# Reading a nanobody interface on a DUF3293 protein

The surface covered here belongs to a DUF3293 domain-containing protein from Propionivibrio. It runs from the end of a helix across a glycine–tryptophan–proline loop to neighboring loops, mixing exposed backbone, hydrophobic side chains and charges.

The target sequence, possibly one domain of the protein: MKTNVLDASFRATSYQVETSDGVFRLRIGEMHPEFDNFLRRLELSCWGVITAYNPGRVLREEDNAERQIRLLERIEELGWPHFPACNIADDDLWPVEPGYLLLQVREMAVCHLAAEFDQSACVCGDTGAAPRLVWI

The starting nanobody: QVKLQESGGGLVQPGGSLRLSCASSVPISSINKMGWYRQAPGKQRELVAGIWRGIGPNYADSVKGRFTISRDDAKNTVFLQMNSLTTEDTAVYYCNAGKFEDDELEQYWGQGTQVTVSS

Predicted starting complex, target first:
Amino acid sequence: MKTNVLDASFRATSYQVETSDGVFRLRIGEMHPEFDNFLRRLELSCWGVITAYNPGRVLREEDNAERQIRLLERIEELGWPHFPACNIADDDLWPVEPGYLLLQVREMAVCHLAAEFDQSACVCGDTGAAPRLVWI
Amino acid sequence: QVKLQESGGGLVQPGGSLRLSCASSVPISSINKMGWYRQAPGKQRELVAGIWRGIGPNYADSVKGRFTISRDDAKNTVFLQMNSLTTEDTAVYYCNAGKFEDDELEQYWGQGTQVTVSS
């Protein structure tokens, strides 16, 4: 469920992606030229960042870890290219949430997978555009 | 249309090694992803190893350090070297190819080759 507090939290977050070309920190609404170059080099047109952590509420670390294992299993079953990612809140007291960068996966497919893991939102983008927040 | 044929499966003792091969009907240089999946009886098919054009290989955690995926473009063949095998590696192994068509990944599958690790 979208709320003003939750929306602000997602926007006050860096989405760090750990690719073969290096580590890029992405922000909703802000172009990242080096990440865009990475996408263009691989001739990719779209991407998403997803996590299985904390679905609408904070869970114990053990429960979150099991959810993340299942998320990776689903990504591998779907055959999607992916890299490690993590959500790093601007608030230093919030724990880092691991996730995945998904490559050449359209917004609807990213959202469908996020919904399987009860997530409220995910981050998506198209090559040449800034990352956007997508509510599920 | 991509046709894939696996070979090299068989019976091996724990701790042993096998090398799987997957021959492609088209040049593998034209394919975006080549990979190996496996399916044990009663379980879901799972990724073992993949190699993406421009990105390089990736491995399931359960096989890292024991298995190596490689490709030989001249032979149109992808290989899976499997070392230090355990009974948990027993499965049908499938070759997989993925090709992007209009921003969607089209996947192709081989018929599978049985690997059995038993004393």
């Amino acid at each position: 469920m979208k709320t003003n507090v939750l929306d602000a939290s997602f926007r006050a977050t860096s989405y760090q992606v750990e690719t073969s070309d290096g580590v890029f920190r992405l922000r909703i609404g802000e172009m990242h030229p080096e990440f865009d170059n990475f996408l263009r080099r691989l001739e990719l047109s779209c991407w998403g960042v997803i996590t299985a952590y904390n679905p609408g509420r904070v869970l114990r670390e053990e429960d979150n870890a099991e959810r993340q294992i299942r998320l990776l299993e689903r990504i591998e079953e779907l055959g999607w290219p992916h890299f490690p990612a993590c959500n790093i809140a601007d608030d230093d007291l919030w724990p880092v949430e691991p996730g995945y960068l998904l490559l050449q996966v359209r917004e609807m497919a990213v959202c469908h997978l996020a919904a399987e893991f009860d997530q409220s939102a995910c981050v998506c983008g198209d090559t040449g555009a800034a990352p956007r927040l997508v509510w599920i | 249309q991509v046709k894939l044929q696996e070979s090299g499966g068989g019976l091996v003792q724990p701790g042993g090694s096998l090398r799987l091969s997957c021959a492609s009907s088209v040049p593998i240089s034209s394919i975006n992803k080549m990979g190996w999946y496996r399916q044990a009886p009663g379980k879901q098919r799972e990724l073992v190893a993949g190699i993406w054009r421009g990105i390089g290989p990736n491995y399931a955690d359960s096989v890292k350090g024991r298995f190596t995926i490689s490709r030989d473009d001249a032979k149109n063949t992808v290989f899976l070297q499997m070392n230090s095998l355990t009974t948990e590696d027993t499965a049908v192994y499938y070759c997989n190819a993925g090709k992007f068509e209009d921003d969607e990944l089209e996947q192709y599958w081989g018929q599978g080759t049985q690997v059995t690790v038993s004393s």

Residues are numbered sequentially along each chain, without an antibody numbering scheme. All structures and changes in binding are computed, and none is measured.

At the start, the binder's CDR2 lies against target L42 and G79–P81, its CDR3 reaches target L78, G79, Q104 and R106, and its framework meets target E76. Each mutant is made from, and compared with, the working design, the best so far.

## L105I

The verdict on L105I is improved predicted binding. In CDR3, leucine rests against target G79, whereas isoleucine meets P81 and Q104. The pose shifts: binder K33 gains a hydrogen bond to the G79 backbone and contact with P81, while binder Y37 trades its bond to target E76 for contact with G79. The β-branched side chain may suit this new seating. L105I enters the working design.

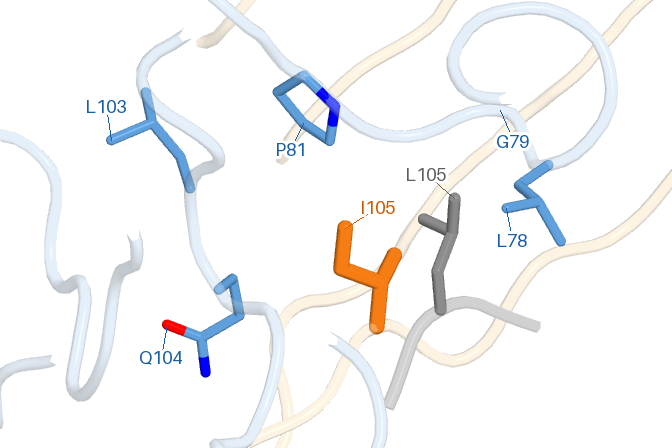
L105I near target G79, P81 and Q104, with the old side chain gray, the new one orange and target residues blue. Here and below, any dashes link polar atoms that lie close in one sampled model; the text counts only contacts that most of the models share.

## D103Q and I105F

The computed effect of D103Q with I105F is strongly unfavorable, and no reliable pose emerges. Binder D103, in CDR3, normally hydrogen-bonds to target S45 and the R106 backbone and touches C46. Glutamine may be too long there, or phenylalanine too bulky beside target P81. Both are dropped.

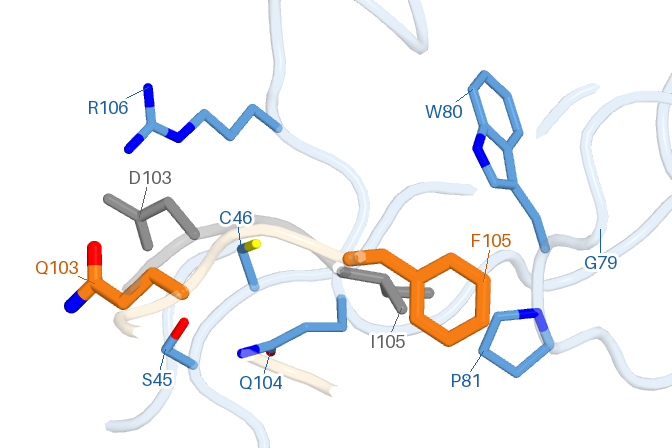
D103Q and I105F near target S45, C46, P81, Q104 and R106.

## G98N

Adding G98N should make binding much weaker. This CDR3 glycine has no steady target contact. Asparagine bonds to the target's G79 backbone, but binder K33 loses its own bond there and Y37 loses contact with G79. In this setting the new bond seems to displace existing interactions, and the mutant is set aside.

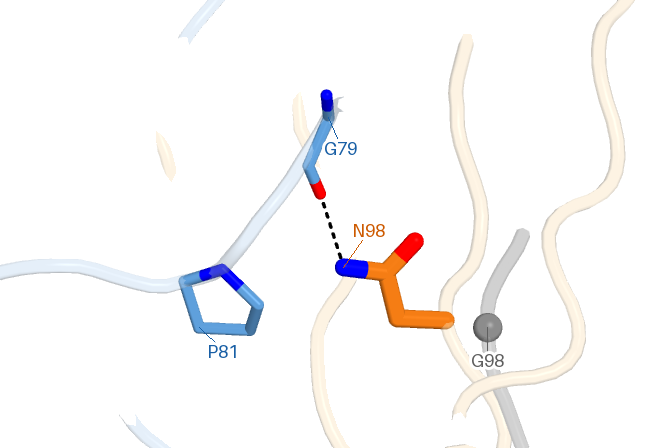
G98N beside target G79 and P81.

## W52H and D103Q

For W52H with D103Q, the verdict is greatly reduced predicted binding, with no dependable pose. Binder W52, in CDR2, spreads across target P81, H82 and F83, which the smaller, more polar histidine would probably cover poorly. D103Q may also disturb the bonds to target S45, so the cause is unresolved. Neither is kept.

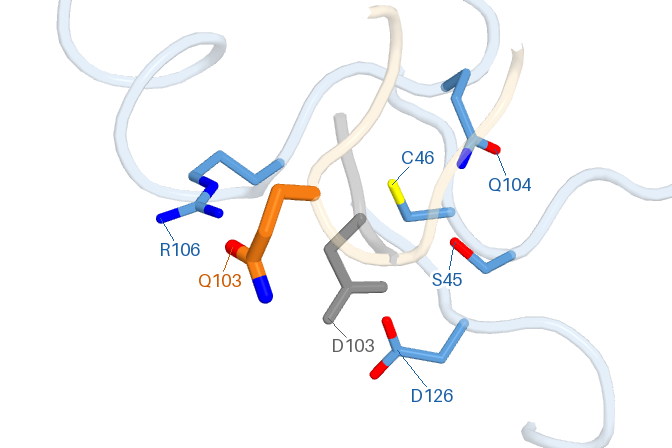
D103Q laid onto the earlier pose, near target S45, C46, R106 and D126.

## G54L, N58K and Q107R

G54L, N58K and Q107R together have a strongly unfavorable predicted effect, and the binder cannot be placed with confidence. In CDR2, G54 bonds through its backbone to target R41, and N58 has no steady partner. In CDR3, Q107 bonds to the target's L78 backbone and touches G79. This mutant cannot separate the edits, and it is discarded.

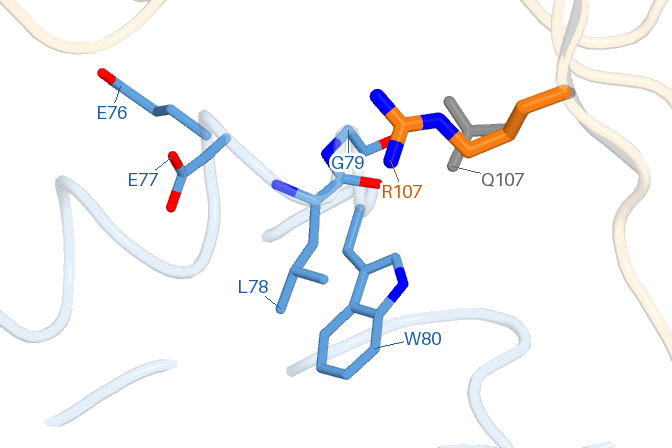
Q107R laid onto the earlier pose, beside target E76 through W80.

## Q107R

Adding Q107R alone should make binding far weaker, again without a trustworthy pose. This edit is therefore enough to account for the previous result. Glutamine's neutral amide apparently fits the backbone at target L78 better than a longer, charged arginine does. Q107 stays.

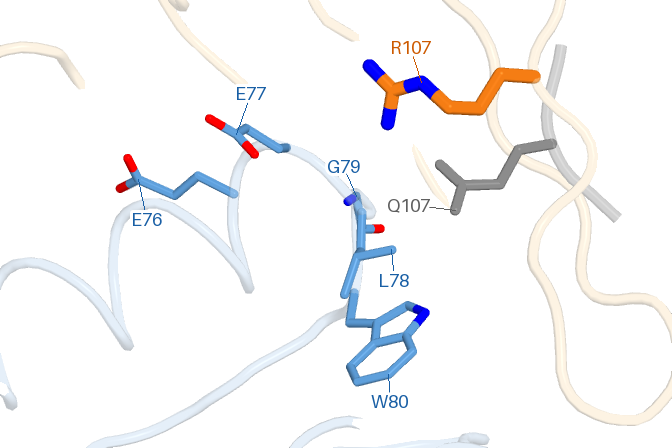
Q107R beside target L78, G79 and W80.

## F100I and I105L

The verdict on F100I with I105L is essentially unchanged predicted binding. In CDR3, F100 touches target L44, P81 and Q104, while isoleucine keeps only Q104. Leucine at 105 now retains P81 and Q104. Binder W52 picks up target L44 but leaves H82 and F83, so gains and losses may cancel. The working design stands.

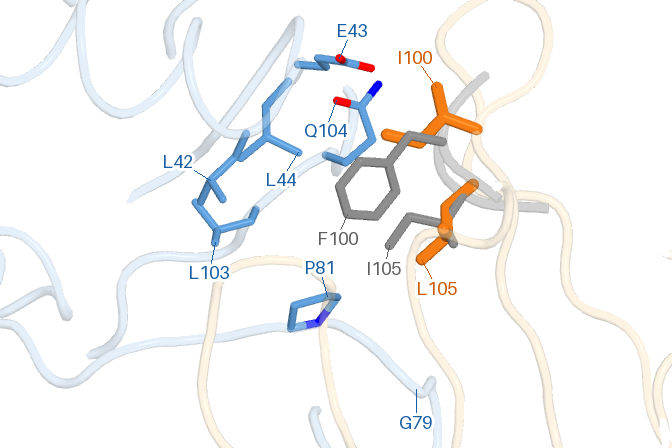
F100I and I105L near target L44, P81 and Q104.

## G54K, D103N and I105V

The modelled effect of G54K, D103N and I105V is unfavorable. Binder K54 gains a salt bridge to target E43, but the pose shifts. N103 gives up the bonds to target S45 and only grazes R106, and V105 moves from P81 and Q104 to W80. The salt bridge seems not to repay the lost CDR3 contacts, and none of the edits is kept.

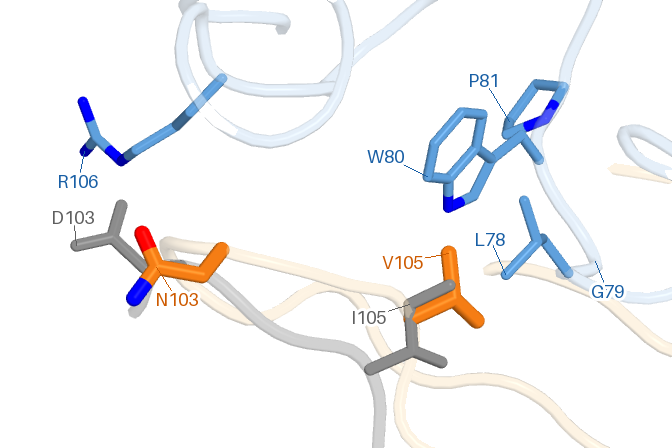
D103N and I105V near target W80, P81 and R106, with the old binder laid onto the new pose.

## D102Y and I105L

Adding D102Y and I105L should weaken binding sharply, and no credible pose is found. Binder D102, in CDR3, only brushes target S45 and Q104. Since leucine at 105 was tolerated alongside F100I, suspicion falls on the bulky tyrosine, though it is not tested alone. Both are dropped.

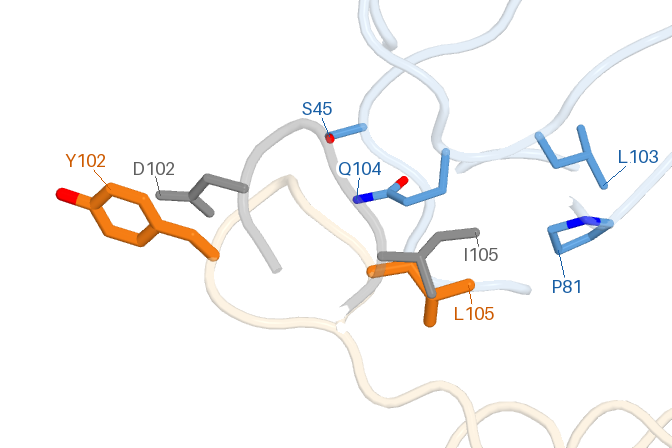
I105L and D102Y laid onto the earlier pose, near target S45, P81 and Q104.

## N32Y, E101M and D103N

The verdict on N32Y, E101M and D103N is much reduced predicted binding, with the pose uncertain. Before editing, N32 in CDR1 grazes target E43, E101 in CDR3 bonds through its backbone to Q104, and D103 holds S45. Losing two acids near target R106 may matter, but no single cause can be assigned. The mutant is rejected.

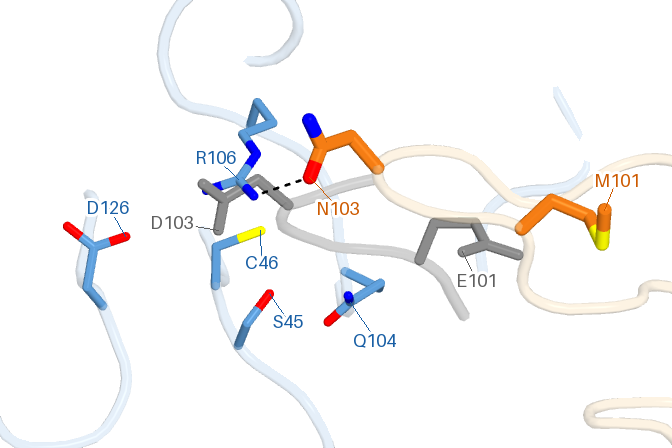
D103N and E101M near target S45, Q104 and R106.

## G54L, G98N and E104D

The computed effect of G54L, G98N and E104D is favorable. Binder L54 keeps the backbone bond to target R41 and adds contact with L42 and E43. N98 bonds to the target's G79 backbone, again as binder K33 lets go, but now also touches P81. In CDR3, the shorter D104 keeps the salt bridge to target R106 and also lies against it.

All three are carried forward. G98N fares badly alone, so its effect evidently depends on its companions.

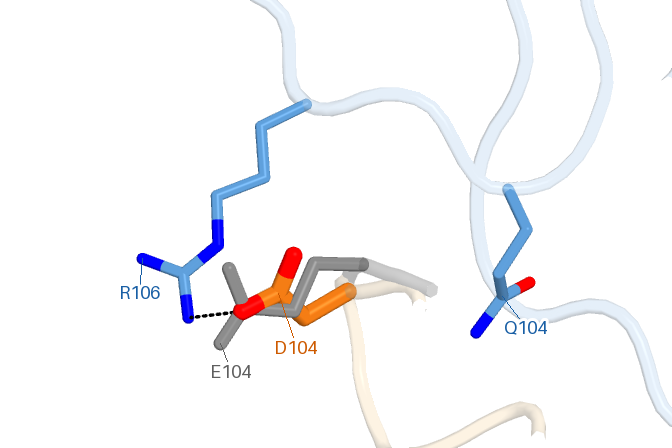
E104D beside target Q104 and R106.

## Q107R in the updated design

Adding Q107R to this working design should make binding much weaker. Here a pose is available: arginine bonds to the backbones of target E77 and L78. However, binder N32 loses a bond to target E43, K33 leaves P81 and Y37 leaves G79. Accommodating arginine may cost contacts elsewhere, and glutamine is retained.

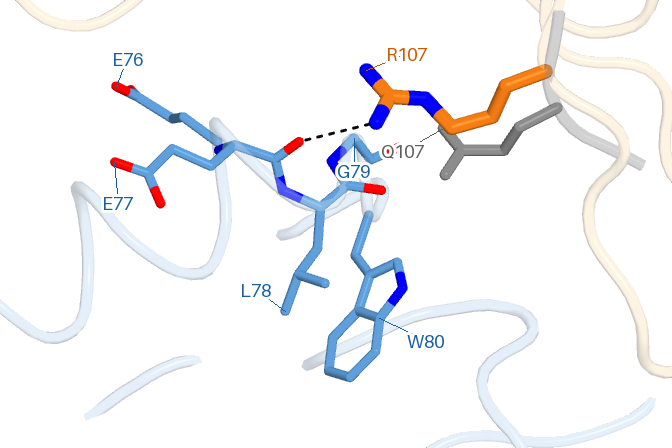
Q107R beside target E77, L78 and G79.

## M34V and Q107R

The verdict on M34V with Q107R is a large drop in predicted binding, with no convincing pose. Binder M34, in CDR1, has no steady target contact. Replacing glutamine beside target L78 and G79 is probably sufficient cause, and valine offers no rescue. Neither is kept.

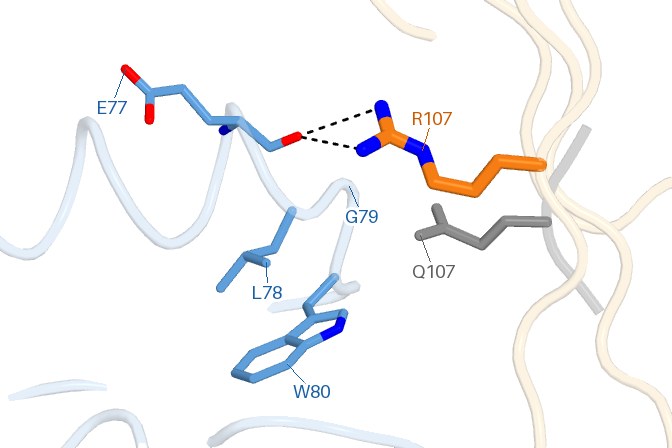
Q107R near target E77 through W80.

## K33F and K99R

K33F with K99R has a favorable predicted effect. In CDR1, phenylalanine replaces lysine against target P81, and aromatic rings generally stack well on proline. Position 99, in CDR3, has no steady target contact before or after. CDR2 gains contacts with target S20, D21 and F83, and binder E46 no longer sits near the like charge of target E76. The ring is a plausible contributor, but is not isolated. Both edits join the working design.

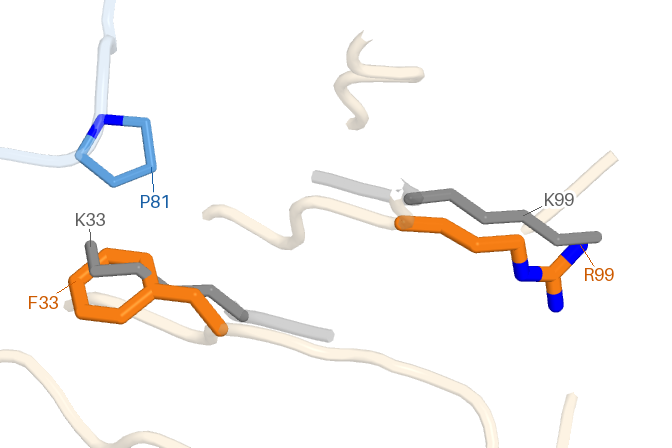
K33F and K99R, with target P81.

## D103P and D104N

Adding D103P and D104N should make binding far weaker. Proline loses binder D103's hydrogen bond to target S45 and hardly reaches R106. Neutral N104 loses the salt bridge to R106 and has no steady partner. The acidic pair appears to anchor CDR3, and both aspartates stay.

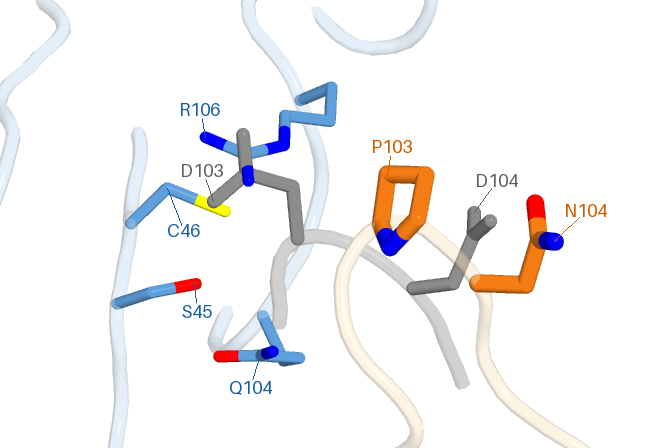
D103P and D104N near target S45, Q104 and R106.

## N58K, E106L and Q107R

The verdict on N58K, E106L and Q107R is greatly reduced predicted binding, without a reliable pose. In the working design, binder N58 touches target F83, E106 in CDR3 has no steady contact, and Q107 bonds to the L78 and G79 backbones. Q107R could explain the loss, so we learn little about the other edits. All are dropped.

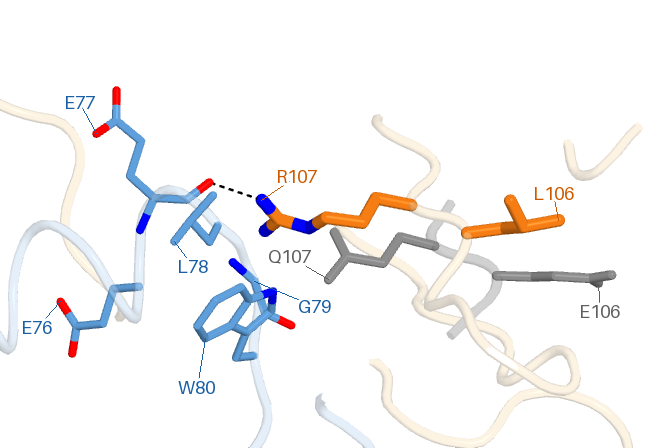
Q107R and E106L near target E76 through W80.

## What the predictions favor on this target

The best design carries K33F, G54L, G98N, K99R, E104D and L105I. Its modelled interface is confident, and it is predicted to bind far better than the start.

Its sequence: QVKLQESGGGLVQPGGSLRLSCASSVPISSINFMGWYRQAPGKQRELVAGIWRLIGPNYADSVKGRFTISRDDAKNTVFLQMNSLTTEDTAVYYCNANRFEDDDIEQYWGQGTQVTVSS

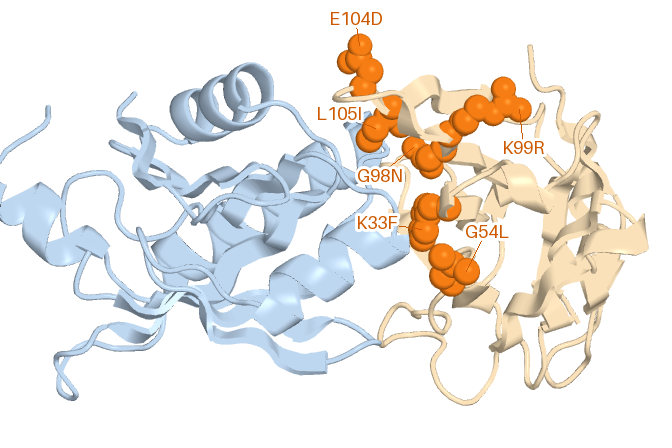
The final complex, with the target pale blue, the binder pale orange and side chains that differ from the start as orange spheres.

The predictions favor hydrophobic cover around target P81. Binder F33, W52 and I105 supply it, with N98 alongside, while W52 also reaches target L42, F83 and L103. Binder F100 covers target L44 and Q104, although isoleucine at 100 is tolerated with leucine at 105.

At the edges, they favor short acids at binder 103 and 104, facing target S45 and R106, and glutamine at 107 for the backbone of target L78 and G79.

The clearest thing to avoid is arginine at binder 107, which fares badly even alone. Replacing D103, shrinking W52 and putting large aromatics at 102 or 105 also look risky, though each is seen only in combination. An added hydrogen bond or salt bridge is not expected to help if it unseats the rest of the interface.